# Reshaping an antibody Fv against an archaeal eL8-family domain

The target is a ribosomal protein eL8/eL30/eS12/Gadd45 domain-containing protein from Candidatus Woesearchaeota: MKKAGAKGIKAEKIKEYLDQRRLVIGTDRTISSLKRGRLEAVFITTNTPERVIKDIRHYAGISNAKVVPLKIPNEEFGIVCKKQYPISVAGVVKA

The starting binder is an antibody Fv: VH: QVQLQQSGAELVKPGASVKLSCKASGYTFTSHFLNWVRQRPEQGLEWIGWIYPKYGLTQYNEKFKGKATLTTDTSSSTAYMQLSRLTSEDSAVYFCARTDSTGVLLYWGQGTLVTVSA VL: DIVMTQSPATLSVTPGDRVSLSCRASQSIDDDLHWYQQKSHESPRLLIKYATELLSGIPSRFSGSGSGSDFTLSINSVEPEDVGVYYCQNDDSSPLTFGAGTKLELK

Predicted complex (target, then binder):
Amino acid sequence: MKKAGAKGIKAEKIKEYLDQRRLVIGTDRTISSLKRGRLEAVFITTNTPERVIKDIRHYAGISNAKVVPLKIPNEEFGIVCKKQYPISVAGVVKA
Amino acid sequence: QVQLQQSGAELVKPGASVKLSCKASGYTFTSHFLNWVRQRPEQGLEWIGWIYPKYGLTQYNEKFKGKATLTTDTSSSTAYMQLSRLTSEDSAVYFCARTDSTGVLLYWGQGTLVTVSA
Amino acid sequence: DIVMTQSPATLSVTPGDRVSLSCRASQSIDDDLHWYQQKSHESPRLLIKYATELLSGIPSRFSGSGSGSDFTLSINSVEPEDVGVYYCQNDDSSPLTFGAGTKLELK
Repeated sequence: MKKAGAKGIKAEKIKEYLDQRRLVIGTDRTISSLKRGRLEAVFITTNTPERVIKDIRHYAGISNAKVVPLKIPNEEFGIVCKKQYPISVAGVVKA
Repeated sequence: QVQLQQSGAELVKPGASVKLSCKASGYTFTSHFLNWVRQRPEQGLEWIGWIYPKYGLTQYNEKFKGKATLTTDTSSSTAYMQLSRLTSEDSAVYFCARTDSTGVLLYWGQGTLVTVSA
Repeated sequence: DIVMTQSPATLSVTPGDRVSLSCRASQSIDDDLHWYQQKSHESPRLLIKYATELLSGIPSRFSGSGSGSDFTLSINSVEPEDVGVYYCQNDDSSPLTFGAGTKLELK
């Protein structure tokens, strides 16, 4: 039996965010939304560039958004988000 | 230079299976999505599915689940599509295509004609 | 599934004409719309990605516009080599879907 780990549980949750149209995909769009205070959480991957992580943590601190480090690389996260390209950063819009 | 070389035309009987190949060169085979697209005579393009060779992950158009099976051989940089239980409705040209870094189908193979004839 | 509706089905033109090809999605797909050209006996060729981004190497007479559900491919002065079928493609969600195509032919 496969472990019901972060990948399986987070993948299902990410798909829910996609269906609800609450997921902002991509570094630039996520940072822009974060600066506007629109996000409750931001996902980063194991290989998100360090300079991007620094920016994300800075703006998330100002807007009280949670930074959630995923345990998968950006190519797998792209697949979870149903995209055929790597995704290093994605944000969840406040309900 | 990215190239996708597809196998030659197939003439098969109804009920048979066929396995089409798409040999990739000019890029890192394991790190890009490879898609398959069908074009029936006088009809448009239909997306079949993709495979990501590094992880062996696939996504299929629901219409082709049970019909198409996507696999790869990373040692030869070759993608395969098996089509099963063929009928005349499966007669078509089948393309493989690789996405660019933004997820758009940029590089296309030359297509493989499959003809299903009694 | 998102249905992509292209019109007209066939467009007969004279070289030098300015033409517009329409593509409508059955629901909003933002700018996740790509245009392809397919000439006789060839593979599809990507022309425009994300509604408006002209690919490198594609002649500047081609342009794309629109967002949401209504999209247009324009050719500001048709050349004889532009004969072929033009497809729009949805990339917003699975499955990826194509329009039925607009055939561009010379009169």

Binder residues carry HC or LC for heavy or light chain, and target residues have no prefix. Numbering is sequential along each chain. All structures and binding effects here are computed rather than measured.

At the start, HC F33 and HC W50 lie against target I79 and Q84, and HC N35 hydrogen-bonds to Q84. CDR-H2 meets the acidic helix residues E75 and E76, with HC K54 forming a salt bridge to E75. LC D30 forms another with the loop residue R21.

## Round 1: HC L57K/LC S94G

HC L57 rests on I79, while LC S94 has no lasting contact. Carrying both replacements, the Fv is probably a stronger binder than the start, and they are kept. HC K57 still rests on I79 and LC G94 stays free, so the contacts do not explain the gain.

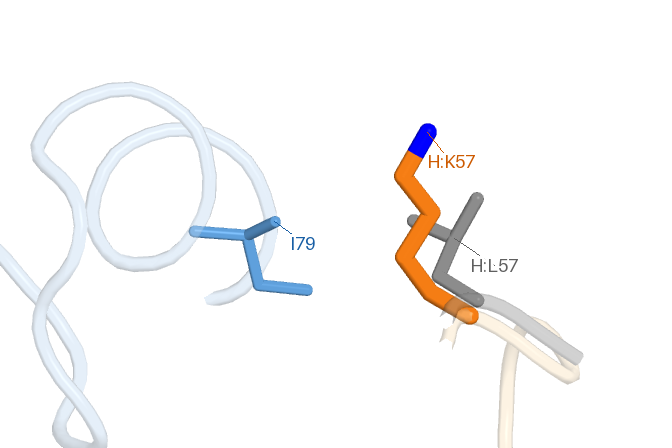
HC L57K beside I79, with the old side chain gray, the new one orange and the target blue. Dashes in these pictures mark polar contacts in a single prediction; the description keeps to bonds found in a majority of the models.

## Round 2: HC F33P/T99V

HC F33 covers I79 and Q84, and HC T99 touches Q84. The pair is predicted to reduce binding sharply and is dropped. The variant cannot be placed reliably. Proline removes an aromatic face and may distort CDR-H1, though this round cannot separate the two replacements.

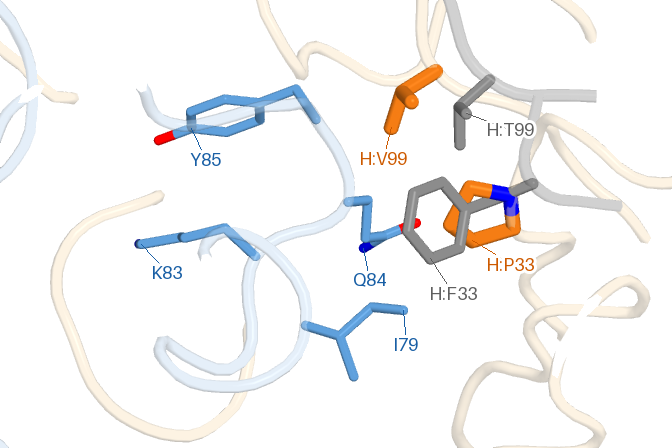
HC F33P/T99V with I79, K83, Q84 and Y85.

## Round 3: HC Y55L

HC Y55 lies across E75 and E76. Predicted affinity with leucine stands above that of the best design so far, so it stays. Here the leucine only grazes E75, E76 and I79. A smaller side chain may fit more easily beside the helix, but no new interaction accounts for the gain.

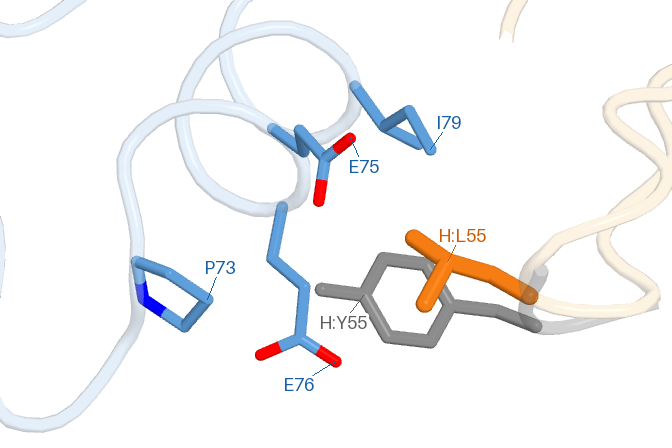
HC Y55L with P73, E75, E76 and I79.

## Round 4: HC Y52F/LC D92Y/LC S93T

HC Y52 packs against E75 and hydrogen-bonds to it. LC D92 makes a salt bridge with R21 and a backbone hydrogen bond to K83, while LC S93 brushes L18 and K82. The variant is predicted to bind more strongly, and all three replacements carry forward.

HC F52 keeps the packing without the hydrogen bond, and LC T93 has no stable contact. LC Y92 keeps the K83 bond and both packs against and hydrogen-bonds to R21. Tyrosine suits arginine's flat, polar head, a plausible but unisolated source of the gain.

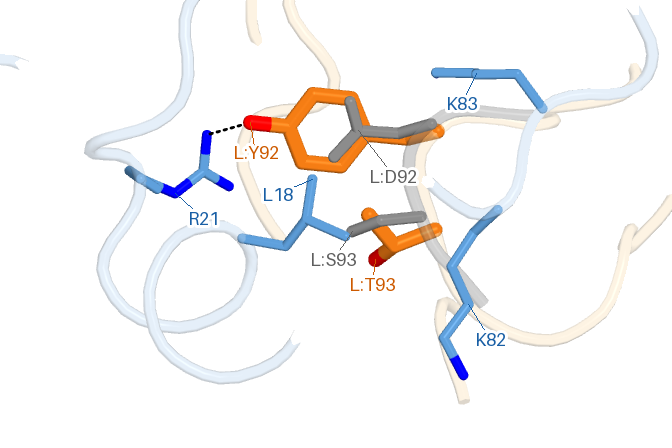
LC D92Y/S93T with L18, R21, K82 and K83.

## Round 5: HC F52Y/HC L55S/LC Y92G

HC F52 touches E75, HC L55 now sits on E76, and LC Y92 holds R21 and K83. These replacements greatly weaken predicted affinity and are discarded. HC Y52 regains its hydrogen bond, but HC S55 and LC G92 let go of the target, which probably outweighs it.

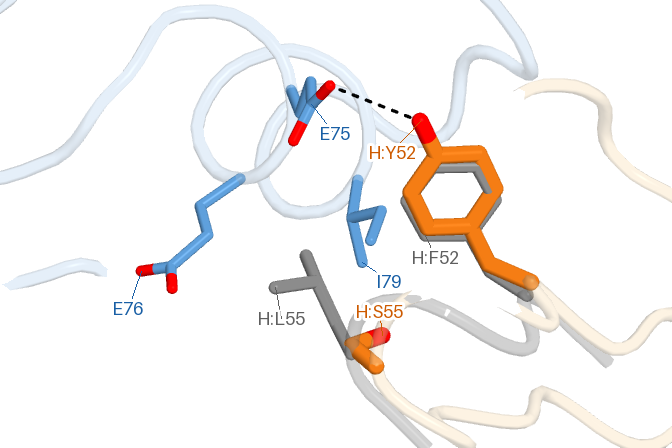
HC F52Y/L55S with E75, E76 and I79.

## Round 6: HC F33G/LC G94A/LC L96F

HC F33 covers I79 and Q84, whereas LC G94 and LC L96 only skim K82 and Q84, respectively. With these replacements the Fv is probably a far weaker binder, and none is kept. No trustworthy pose emerges. As in round 2, losing the HC F33 ring is a suspect, but other changes accompany it.

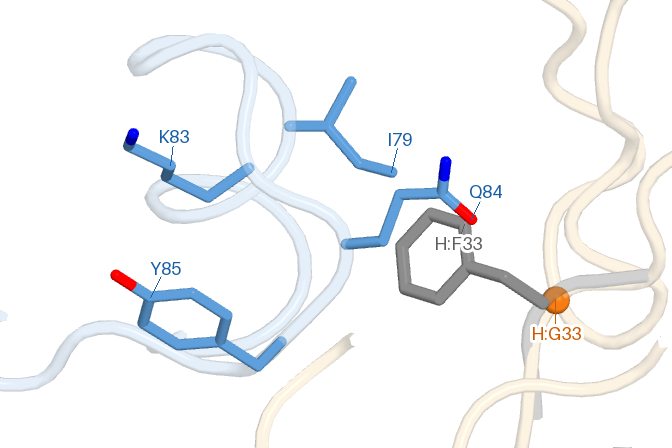
HC F33G, laid onto the earlier design's pose, with I79, K83, Q84 and Y85.

## Round 7: LC Y92I

LC Y92 engages R21 with its side chain and K83 through a backbone hydrogen bond. Isoleucine reduces modelled binding severely, so tyrosine stays. The new side chain loses R21 and merely grazes K83. Hydrophobic bulk alone apparently cannot stand in for the ring and hydroxyl.

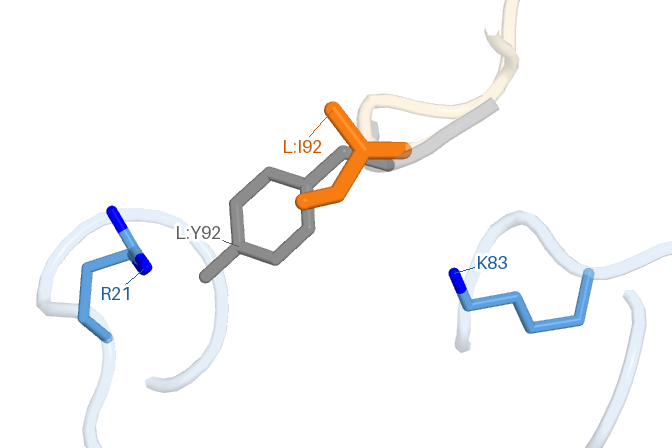
LC Y92I with R21 and K83.

## Round 8: HC W50Y/LC S28E

HC W50 spans I79 and Q84, and LC S28 makes a backbone hydrogen bond to R21. Computed affinity falls below that of the best design so far, and the pair is dropped. HC Y50 reaches only Q84, LC E28 hardly meets R21 despite its opposite charge, and LC Y92 loses its K83 bond. Either replacement could be responsible.

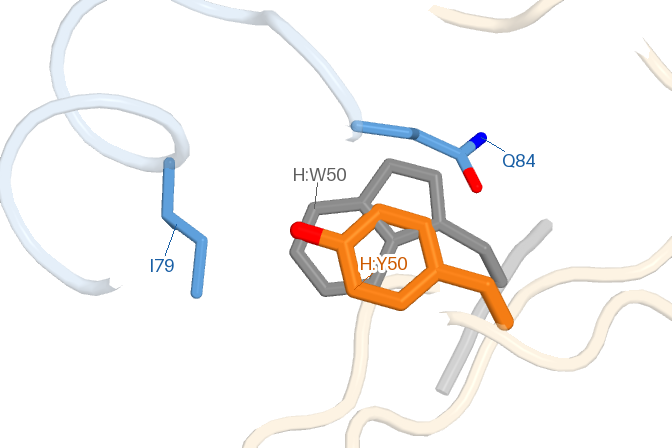
HC W50Y with I79 and Q84.

## Round 9: HC S101L/LC S28W/LC D91E

HC S101 brushes Y85, LC S28 bonds to R21, and LC D91 brushes K83. The variant is expected to bind less strongly and is set aside.

HC L101 and LC E91 remain marginal, while LC W28 trades the hydrogen bond for packing against R21. LC Y92 hydrogen-bonds to the L18 backbone instead of R21, and LC D30 gains a salt bridge with R29. The bonds lost at R21 may matter more than these additions.

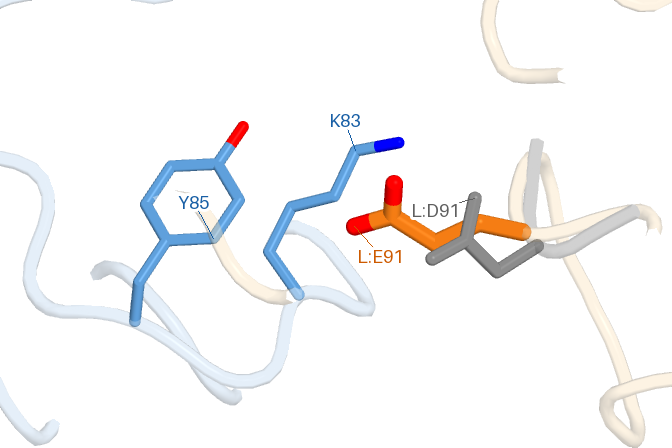
LC D91E with K83 and Y85.

## Round 10: HC T99V

HC T99 sits against Q84. Valine leaves predicted affinity about as is and is not adopted. Similar in shape, it makes the same contact, so the hydroxyl seems dispensable. This points to HC F33P as the likelier cause in round 2, although the background has since changed.

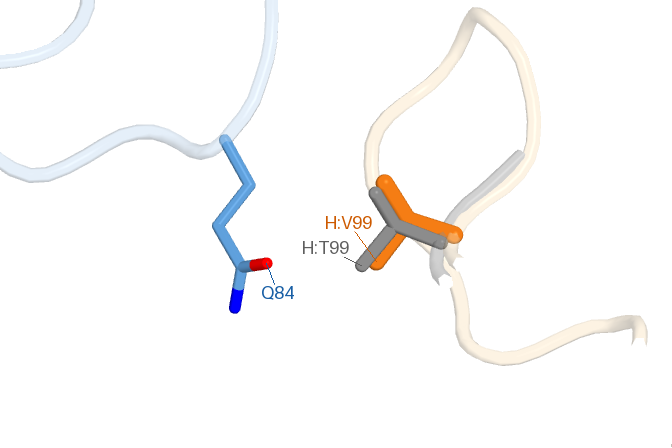
HC T99V beside Q84.

## Round 11: HC F52H/LC G94K

HC F52 leans on E75, and LC G94 skims K82. Carrying this pair, the Fv probably binds far more weakly, so neither is kept. HC H52 leaves the target and LC Y92 loses its K83 bond. Meanwhile LC K94 hydrogen-bonds to the K82 backbone, HC L55 reaches E75, and HC K57 forms a salt bridge with E76. The lost phenyl packing may outweigh all three, though the lysine could carry its own cost.

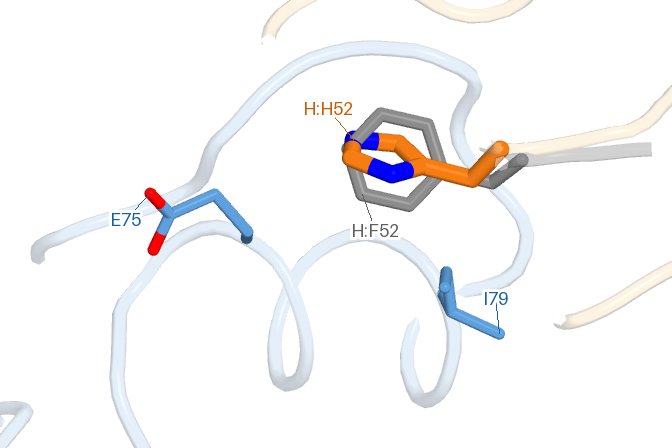
HC F52H with E75 and I79.

## Round 12: LC P95V

LC P95 has no persistent target contact. Valine boosts predicted binding and carries forward. It makes no steady contact either, and LC Y92 loses its K83 bond, which therefore looks dispensable. Removing proline may let CDR-L3 settle differently, but the contacts offer no explanation.

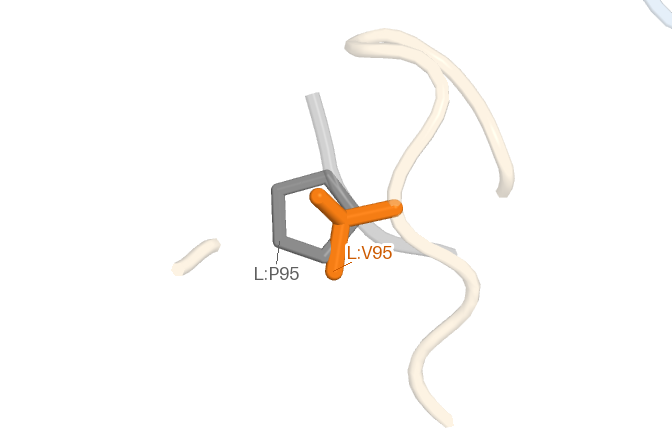
LC P95V, with no target residue near enough to draw.

## Round 13: HC W50H

HC W50 bridges I79 and Q84. Modelled affinity with histidine stands below that of the best design so far, so tryptophan stays. HC H50 packs against Q84 and adds a hydrogen bond to it, but loses I79. Although HC F52 picks up I79, the broad indole seems the better cover.

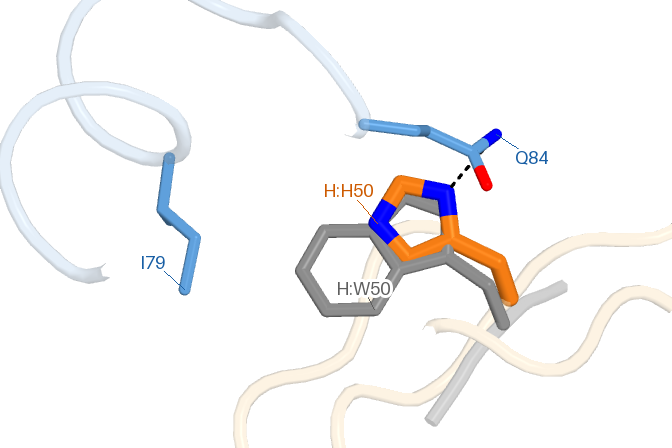
HC W50H with I79 and Q84.

## Round 14: HC W50L/T99S

Both original residues touch Q84, and HC W50 also covers I79. The variant is predicted to bind much less strongly and is discarded. Both new residues keep Q84, and the I79 contact again passes to HC F52. All three smaller residues tried at HC 50 lose I79, suggesting that reach matters, though serine may add to this loss.

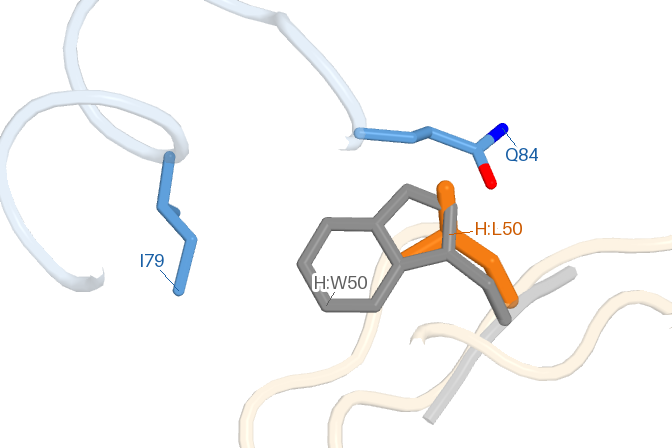
HC W50L with I79 and Q84.

## Round 15: LC I29V

LC I29 makes no regular contact with the target. The replacement leaves computed affinity essentially unchanged and is not taken up. Valine also stays clear, so trimming one carbon presumably goes unnoticed at the interface.

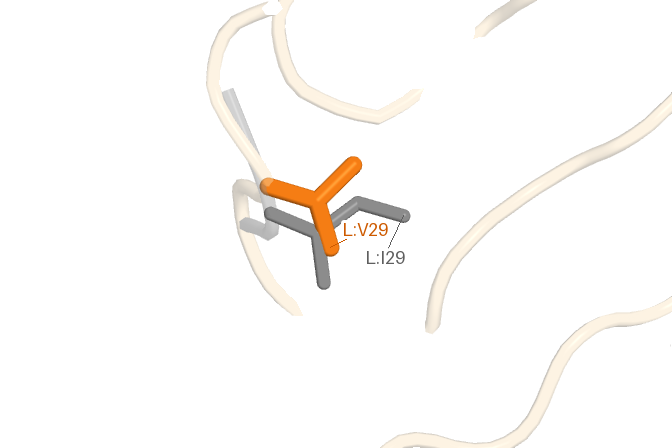
LC I29V, with no target residue near enough to draw.

## Round 16: HC G103E

HC G103 lightly touches Q84 and Y85. With glutamate, the Fv is probably a much weaker binder, so glycine stays. HC E103 forms a salt bridge with K83 and packs against Y85, so the contacts do not explain the loss. Crowding, charge burial or strain in CDR-H3 might.

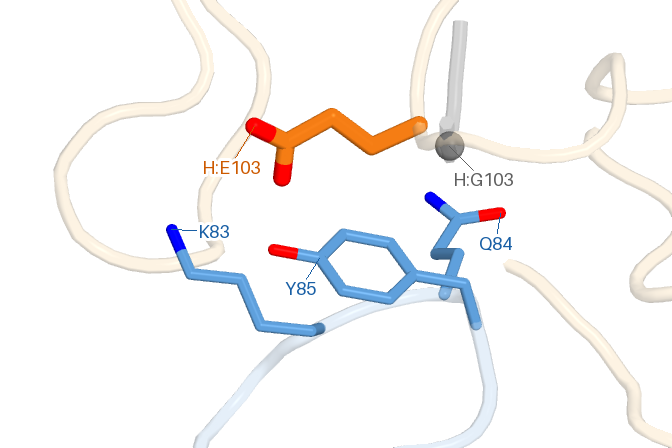
HC G103E with K83, Q84 and Y85.

## Round 17: HC N35T

HC N35 hydrogen-bonds to Q84. Threonine is predicted to reduce binding greatly and is rejected. The variant has no dependable pose; the shorter, branched side chain probably cannot reproduce the amide's bond.

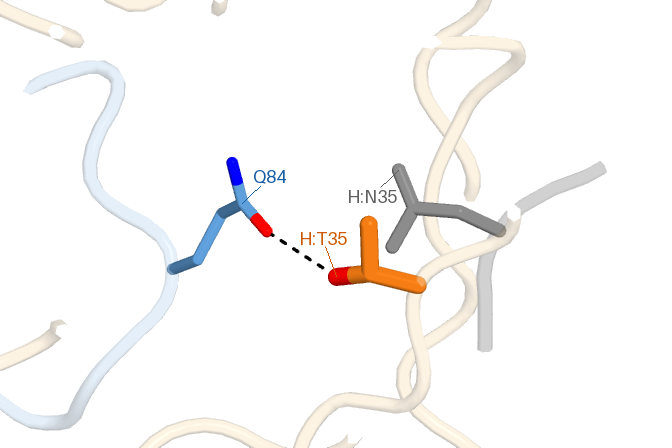
HC N35T beside Q84.

## The final design and what the target wants

The best design overall comes from round 12: VH: QVQLQQSGAELVKPGASVKLSCKASGYTFTSHFLNWVRQRPEQGLEWIGWIFPKLGKTQYNEKFKGKATLTTDTSSSTAYMQLSRLTSEDSAVYFCARTDSTGVLLYWGQGTLVTVSA VL: DIVMTQSPATLSVTPGDRVSLSCRASQSIDDDLHWYQQKSHESPRLLIKYATELLSGIPSRFSGSGSGSDFTLSINSVEPEDVGVYYCQNDYTGVLTFGAGTKLELK

It carries HC Y52F/Y55L/L57K and LC D92Y/S93T/S94G/P95V. It is predicted to bind far better than the start, with a confidently modelled interface.

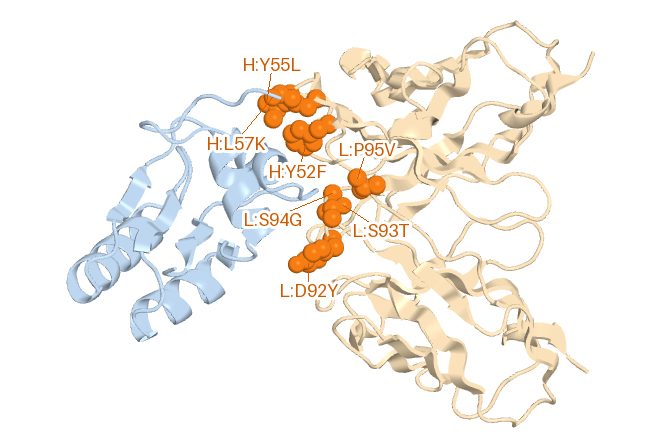
The final complex, with the target pale blue, the binder pale orange and the changed side chains as orange spheres.

The predictions favor broad aromatic cover over I79 and Q84 from HC F33 and HC W50, with an amide at HC 35 to bond with Q84 and threonine or valine at HC 99. Along the helix, they favor a combination of HC F52 against E75, HC L55 against E76 and HC K57 against I79, with HC K54 pairing with E75.

The target's basic loop residues are met by the light chain: LC D30 pairs with R21 and LC D32 with K83, though neither aspartate is varied here. R21 also takes a backbone hydrogen bond from LC S28 and, in the models, strongly prefers tyrosine to isoleucine at LC 92.

The predictions argue against shrinking HC W50, swapping HC N35 for threonine or putting glutamate at HC G103. Less directly, they argue against giving up the phenyl rings at HC 33 and HC 52. An extra salt bridge or hydrogen bond is not enough to improve predicted binding when the existing fit is disturbed.